Target, a SnoaL-like domain-containing protein: MDTKTLIATYFEAFNAGQTDRMLDLLHDEVEHHVNEGQIRKGKDLFARFNAHMTECYRENLTDMVIFANEAGDRAAAEFVVNGTYLSTDEGLPPANGQTYRLPAGSFFTIRDGKISRVTTYYNLADWMRQVAG

Starting nanobody, numbered sequentially along the chain: QVQLQESGGGLVQPGGSLRLSCAASGSFFFPGSIGWYRQTPGNQRELVATIYLGDITYYADSLKGRFTISRENAENTVYLQMNSLKPEDTAIYYCKYSGGFYYFSPESYWGQGTQVTVSS

The two are predicted to dock like this:
């Protein structure tokens, strides 16, 4: 599977709520670099983060553009997160069903045909302004 | 591991002002949130205000307009400016740090509190 197809499949699985499909695309040693958060290593922590996000948020990614380098070991994506804030994520403002729209970007490394790093960036302060009222 | 130290409490007349300070230290990795809560005897602690990353603020509805939360990021210090104080504002004021799952910081920590008394 070429790198752009791998990343496209990953985001299709995200939008479909198919966590097992996402996990199958990850390297066993995957690093998850959460925006403003600490690095999480391994599929178990990735799956726990995804479950937490699904509990607190309902998100759909749109306007996706995927880039890859010639060697296919690096990729990037830019997109828009369209979401609803359903349950309070501790340490963040209270949830009350607010909707939000966030331009975002993700960066990837690929090792042995699997995603070995997911780094995601967005303007967290902008999100907080949208949801804190 | 995180220590919170409140200061700035005291006795003040109705209509007066106080500024509370909360200094955070220890193995503290921002960006969690820091908030102020208050408690009267026999009651639960109630939220006063919280400040988040990017200096985004949230206030309890009943206190909007009189209290202002702010932060000095270089020193990990959060302030609560309390104006137009009323006797019902008399309470122990606590600082709370909340990291949460998002920041991969599962703990919350409370300070020891500072007394505010509004009386003639």
């Amino acid at each position: 599977m070429d790198t752009k197809t791998l990343i496209a499949t990953y985001f299709e699985a995200f939008n479909a709520g198919q966590t097992d499909r996402m996990l199958d695309l990850l390297h066993d040693e995957v690093e998850h670099h959460v925006n403003e958060g600490q690095i999480r290593k391994g599929k178990d922590l990735f799956a726990r983060f995804n479950a937490h996000m699904t509990e607190c948020y309902r998100e759909n990614l749109t306007d996706m553009v995927i880039f890859a380098n010639e060697a296919g070991d690096r990729a990037a994506a830019e997109f828009v997160v369209n979401g609803t804030y359903l349950s309070t994520d501790e340490g963040l403002p209270p949830a009350n069903g607010q909707t939000y729209r966030l331009p975002a970007g993700s960066f990837f490394t690929i090792r042995d045909g699997k995603i070995s790093r997911v780094t995601t960036y967005y303007n967290l302060a902008d999100w907080m302004r949208q949801v804190a009222g | 591991q995180v220590q919170l130290q409140e200061s700035g409490g005291g006795l003040v007349q109705p209509g007066g002002s106080l500024r509370l300070s909360c200094a955070a230290s220890g193995s503290f990795f921002f960006p969690g949130s820091i908030g102020w809560y208050r408690q009267t005897p026999g009651n639960q602690r109630e939220l006063v205000a919280t400040i988040y990353l990017g200096d985004i603020t949230y206030y309890a509805d009943s206190l909007k307009g009189r209290f202002t939360i702010s932060r000095e990021n270089a020193e990990n210090t959060v302030y609560l400016q309390m104006n137009s104080l009323k006797p019902e504002d008399t309470a122990i004021y606590y600082c709370k740090y909340s990291g949460g799952f998002y920041y991969f910081s599962p703990e919350s920590y409370w300070g020891q509190g500072t007394q505010v008394t509004v009386s003639s």

Every structure and binding outcome here comes from computation, and nothing has been measured.

## Mutant 1

What does S33R/Y102L do to the starting nanobody?

Prediction: It ranks worse, so the starting design remains the template. In the template's CDR3, Y102 packs against target V34, N35, L92 and L124 and hydrogen-bonds to N35, R40 and Y122, while S33 in CDR1 grazes target G91. Leucine lacks tyrosine's hydroxyl and arginine may crowd G91, but the mutant has no reliable pose to test either idea.

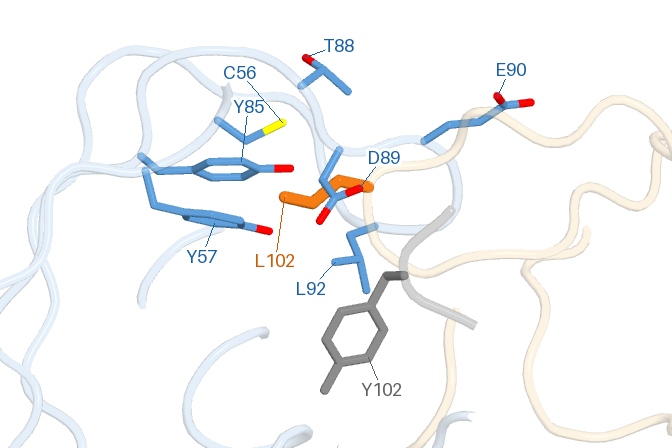
Y102L laid onto the template's pose near target Y57, D89 and L92, with the old side chain gray, the new one orange and target residues blue. These views use one predicted model apiece and draw its polar contacts as dashes; a bond that most other predictions lack is treated as absent in the text.

## Mutant 2

How does G54L/S105E compare?

Prediction: It ranks better and becomes the template. G54 in CDR2 only brushes target A125, whereas leucine packs against A125 and R129, plausibly adding nonpolar surface against that helix. Neither serine nor glutamate at binder position 105 holds a steady contact, and Y102 loses its V34 packing and N35 hydrogen bond.

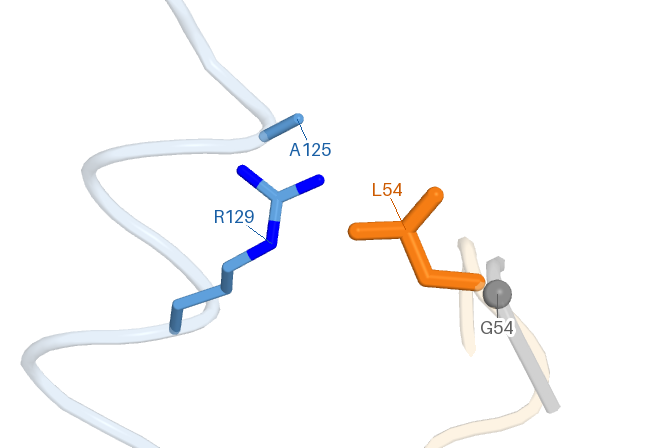
G54L beside target A125 and R129.

## Mutant 3

What follows from Y52F/L53F in CDR2?

Prediction: Binding is predicted to weaken. Template Y52 lies against the target's G91, L92 and P93 loop, and L53 against L124 and M128. The mutant cannot be placed confidently, leaving open whether the missing hydroxyl or the bulkier residue 53 matters.

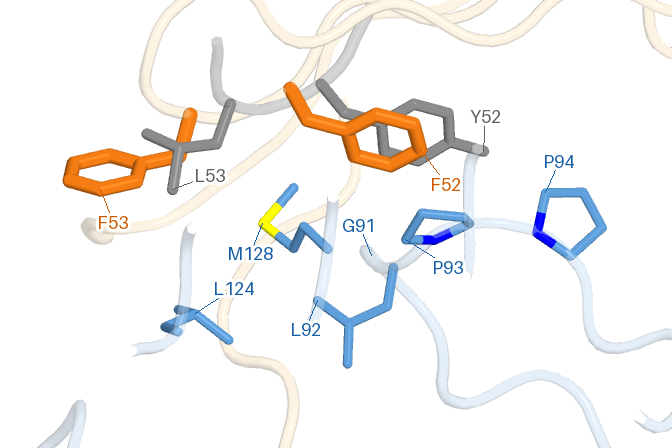
Y52F/L53F near target G91, L92, P93, L124 and M128.

## Mutant 4

And Y52E/L53V at the same positions?

Prediction: This mutant ranks far worse, with no dependable pose. Glutamate replaces an aromatic ring with a charge against a nonpolar loop, and valine has less reach toward target L124 and M128. Either could undermine the packing.

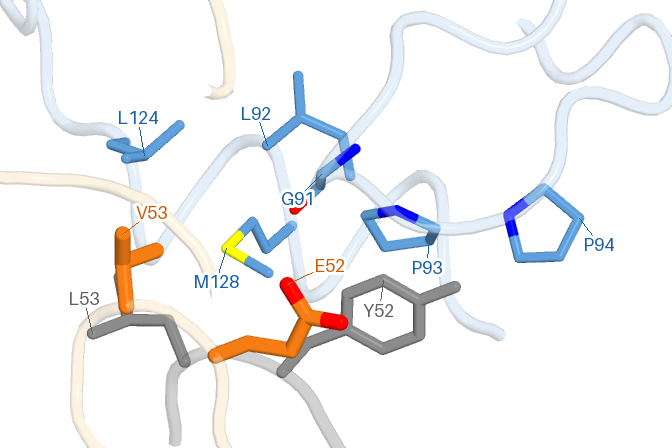
Y52E/L53V near target G91, L92, P93, L124 and M128.

## Mutant 5

How does S33Q/K96S fare?

Prediction: It is predicted to bind more weakly. In the template, S33 packs on target G91 and K96 forms a salt bridge with target E90. Serine cannot supply that charge, and glutamine may be too long for the space, though the uncertain pose confirms neither.

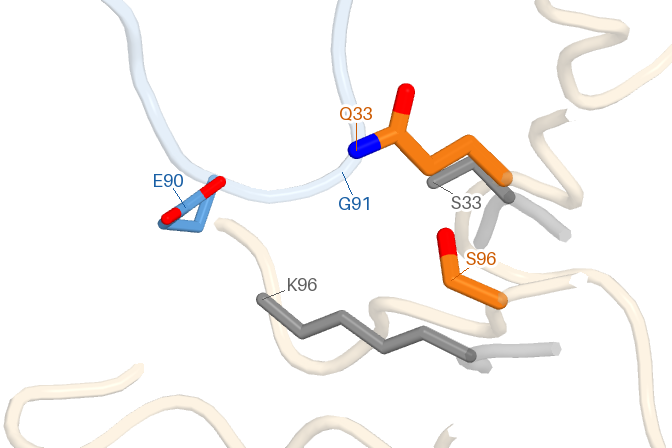
S33Q/K96S beside target E90 and G91.

## Mutant 6

What is the effect of F30S/Y102R?

Prediction: The ranking is essentially unchanged, and the template stays. Y102 packs on target E36 and L92; arginine instead reaches among M53, Y57, L92, Y122 and W127 and pairs with E59. Meanwhile binder position 30 loses a faint touch on E36, and F101 loses its R40 hydrogen bond and F49 packing. Gains and losses may cancel.

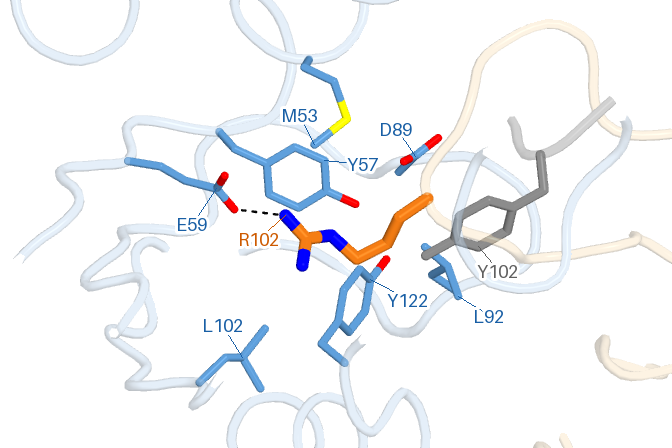
Y102R among target M53, Y57, E59 and Y122.

## Mutant 7

Where does F30Y/S98R rank?

Prediction: Far worse than the template. Binder F30 only skims target E36, but S98 packs against and hydrogen-bonds to E90. Arginine might seem a natural partner for that acid, yet no reliable pose emerges. It may be too large here, although F30Y could also be responsible.

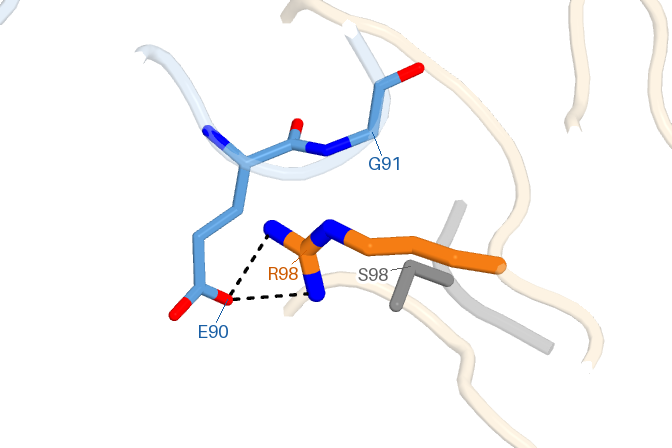
S98R near target E90 and G91.

## Mutant 8

What does G100P do on its own?

Prediction: It is predicted to strengthen binding and is carried forward. Glycine makes only glancing contact with target E90 and G91, while proline packs on L92, and binder Y52 gains contact with P94. The ring probably both adds nonpolar surface and stiffens CDR3 in a useful shape.

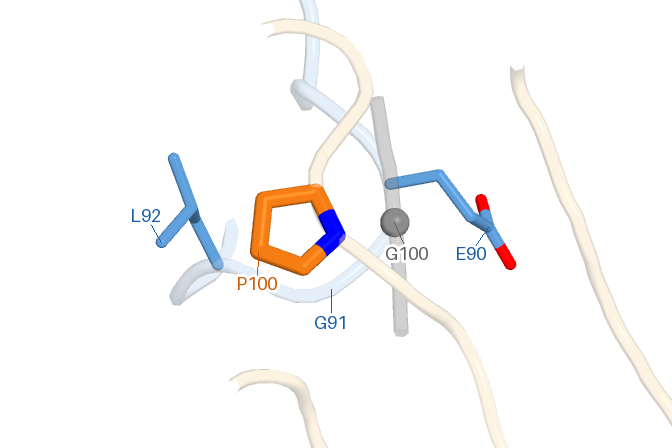
G100P beside target E90, G91 and L92.

## Mutant 9

How does L53P fare in CDR2?

Prediction: It ranks worse. Leucine spans target L124 and M128, whereas proline keeps only M128. The shorter reach may be costly in this template, despite new packing of binder Y103 on target R48.

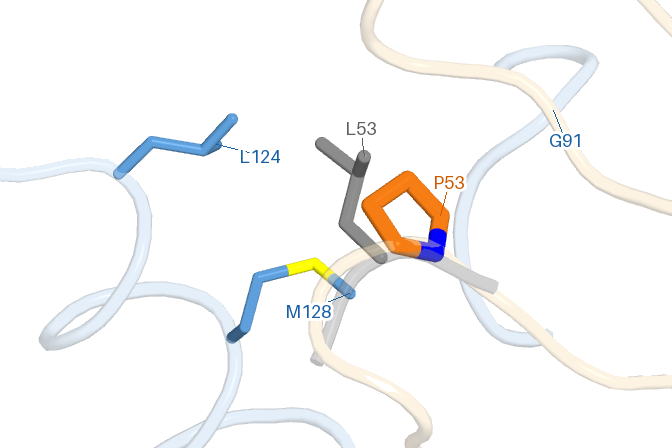
L53P near target G91, L124 and M128.

## Mutant 10

What comes of Y58R/Y102R?

Prediction: The mutant is predicted to bind more tightly and becomes the template. Binder position 58 trades packing on target P94 for a hydrogen bond to the A132 backbone. Position 102 trades packing on V34 and F49 for hydrogen bonds to Y57 and Y122. Long hydrogen-bond donors seem to suit both sites, but Y102R brought no net gain alongside F30S, so it cannot take sole credit.

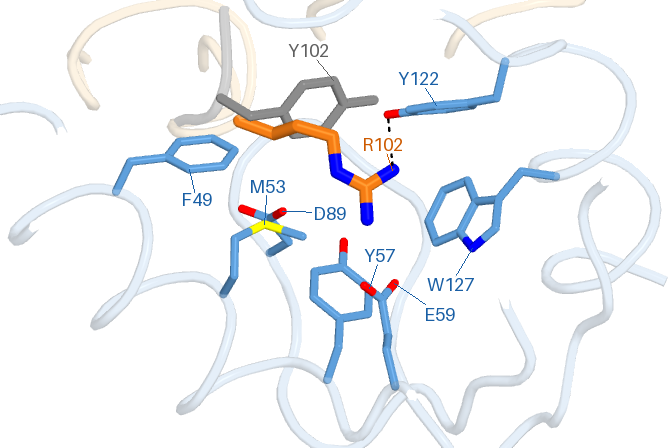
Y102R among target Y57, E59, Y122 and W127.

## Mutant 11

What happens with P100E/R102E?

Prediction: Predicted binding weakens. The pose shifts, and binder E102 merely brushes target Q38, giving up arginine's hydrogen bonds to Y57 and Y122. Binder E100 leaves L92 and hydrogen-bonds to target H52, but sits close to D89. Repulsion from this acidic region is a likely contributor.

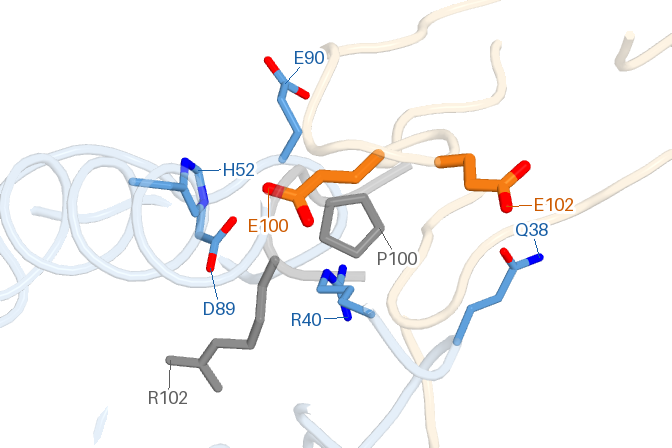
P100E/R102E near target Q38, R40, H52, D89 and E90.

## Mutant 12

How does P31L/Y103F compare?

Prediction: It ranks better, and both substitutions are kept. Binder F103 retains tyrosine's packing on target E36 and G37, adds L124 and forms a backbone hydrogen bond with Q38. Position 31 moves from packing on L124 to grazing E36. The phenyl ring may take over that nonpolar patch, though neither change is tested alone.

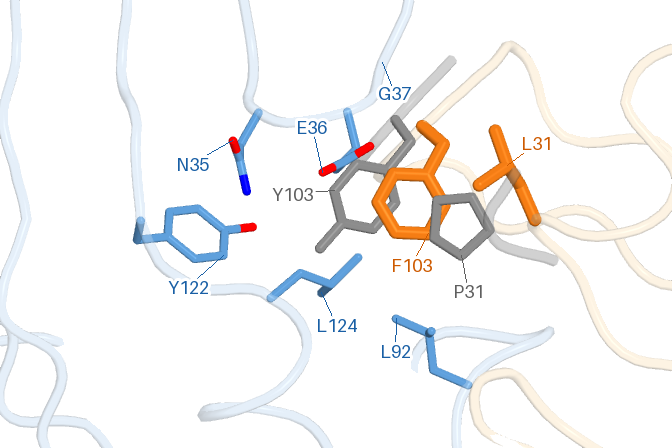
P31L/Y103F near target E36, G37 and L124.

## Mutant 13

What does L53P do in this template?

Prediction: The mutant ranks worse. Leucine and proline both pack on target M128, and binder F103 gains contact with N35, so the contacts do not explain the drop.

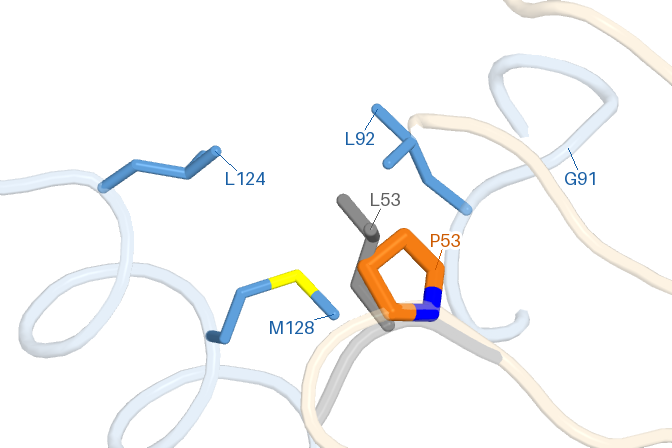
L53P near target L92, L124 and M128.

## Mutant 14

What about I34V/L53P/S98A/F104G?

Prediction: Together they are predicted to strengthen binding, giving a new template. P53 now packs on target L92 as well as M128, and A98 packs on E90 where serine only skimmed G91. G104 gives up phenylalanine's packing on Q38, and binder position 34 has no steady contact either way.

Elsewhere, binder K96 regains its E90 salt bridge, S33 forms a backbone hydrogen bond with G91, and F101 leaves target R40, R48 and F49 for C56. Since L53P alone ranks worse, its fit probably depends on this rearrangement.

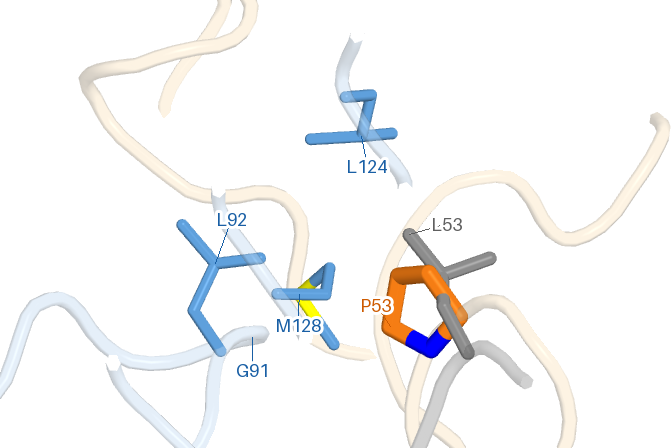
L53P beside target G91, L92 and M128.

## Mutant 15

What is the outcome of L31G/P100D?

Prediction: Much weaker binding is predicted. Proline packs on target D89, G91 and L92, but aspartate keeps only G91, and binder P53 loses L92 too. L31 has only a faint E36 contact to lose. As with P100E, removing the ring and placing an acid near target D89 and E90 may be the trouble.

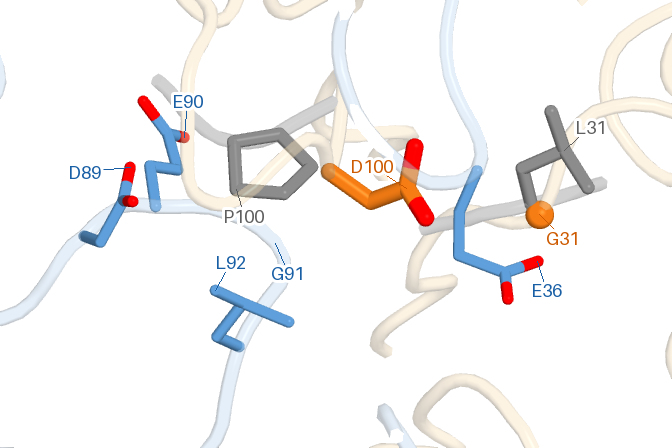
L31G/P100D near target E36, D89, E90, G91 and L92.

## Mutant 16

How does L31D/F101A rank?

Prediction: Better, and it becomes the template. Alanine keeps the packing on target H52 and the backbone hydrogen bond to D89 while shedding packing on C56 and D89. Binder D31 grazes E36 just as leucine did. The large ring appears dispensable, but the contacts give no clear reason for the gain.

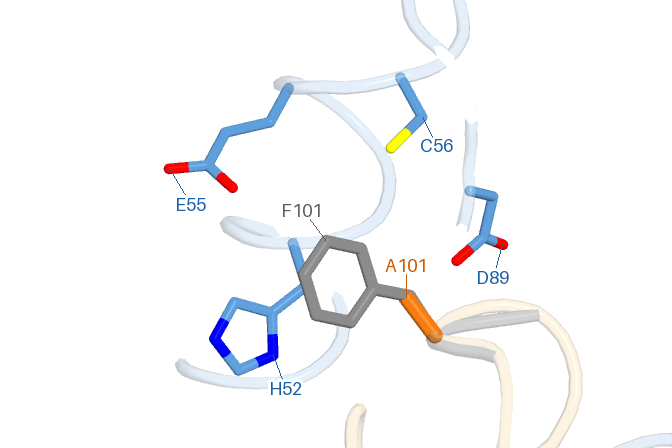
F101A near target H52, C56 and D89.

## Mutant 17

What does Y52H/R58F/P100I/E105R do?

Prediction: It is predicted to bind far more weakly. Binder E105 by now forms salt bridges with target R40 and R48, and arginine there makes no steady contact. F58 swaps the A132 hydrogen bond for packing on P94, and binder H52 loses G91. I100 keeps proline's contacts, but neighboring A101 loses its hydrogen bond to target D89. The charge reversal is a plausible cause among several.

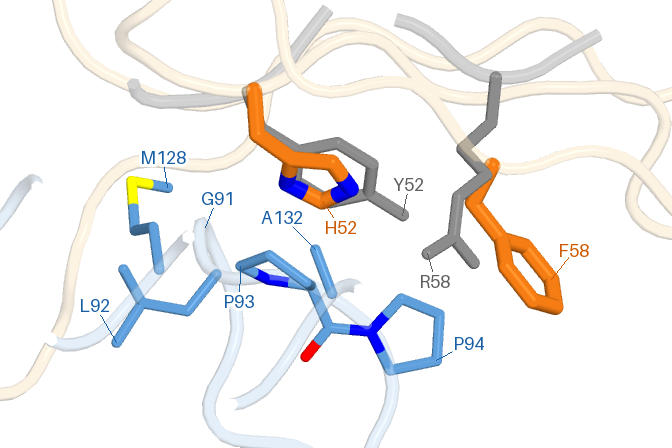
Y52H/R58F near target G91, L92, P93, P94 and A132.

## Mutant 18

How does A98F/P100V fare?

Prediction: It ranks far worse. F98 adds target G91 to alanine's E90 contact, but the pose shifts and V100 leaves G91 and L92 for L124. Binder P53 loses L92, and L54 loses M128. Extra bulk at 98, the loss of proline's rigidity, or both may displace the loops.

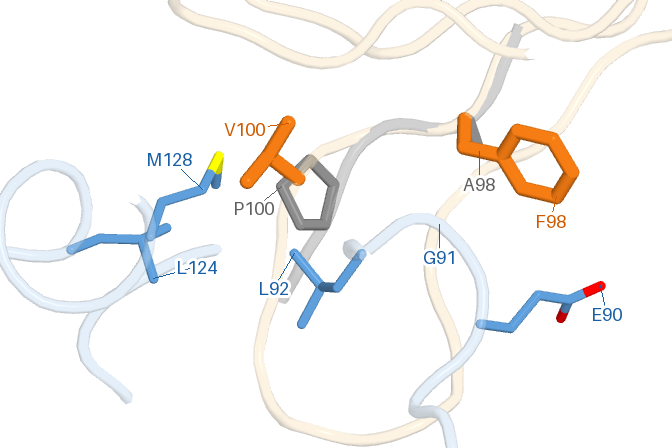
A98F/P100V near target E90, G91, L92 and L124.

## What the target favors

The best design is mutant 16, which ranks far better than the start and has a confidently predicted interface: QVQLQESGGGLVQPGGSLRLSCAASGSFFFDGSVGWYRQTPGNQRELVATIYPLDITRYADSLKGRFTISRENAENTVYLQMNSLKPEDTAIYYCKYAGPARFGEPESYWGQGTQVTVSS

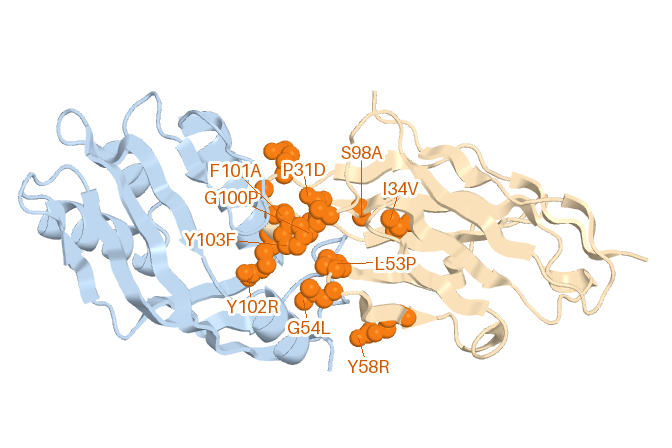
The final complex, with the target pale blue, the binder pale orange and side chains that differ from the start as orange spheres.

The predictions favor close, largely nonpolar packing on the target's G91 to P93 loop and its L124 to A132 helix. Binder Y52, P53, L54, I56, P100 and F103 supply it. Proline at 100 is the one gain shown in isolation, whereas proline at 53 is favored only with accompanying changes.

Polar contacts are predicted to complete the interface. Binder R102 lies against target M53, L92 and W127, hydrogen-bonds to Y57, Y100 and Y122, and pairs with E59. Binder K96 pairs with target E90, E105 with R40 and R48, and R58 donates a hydrogen bond to the A132 backbone. Small residues suffice at binder positions 33, 98, 101 and 104.

The predictions disfavor mutants with bulky residues at 33 or 98, acids at 100 or 102, arginine at 105, or replacements for Y52 or K96. These all come from combined substitutions, so each is a caution about a position rather than an isolated effect.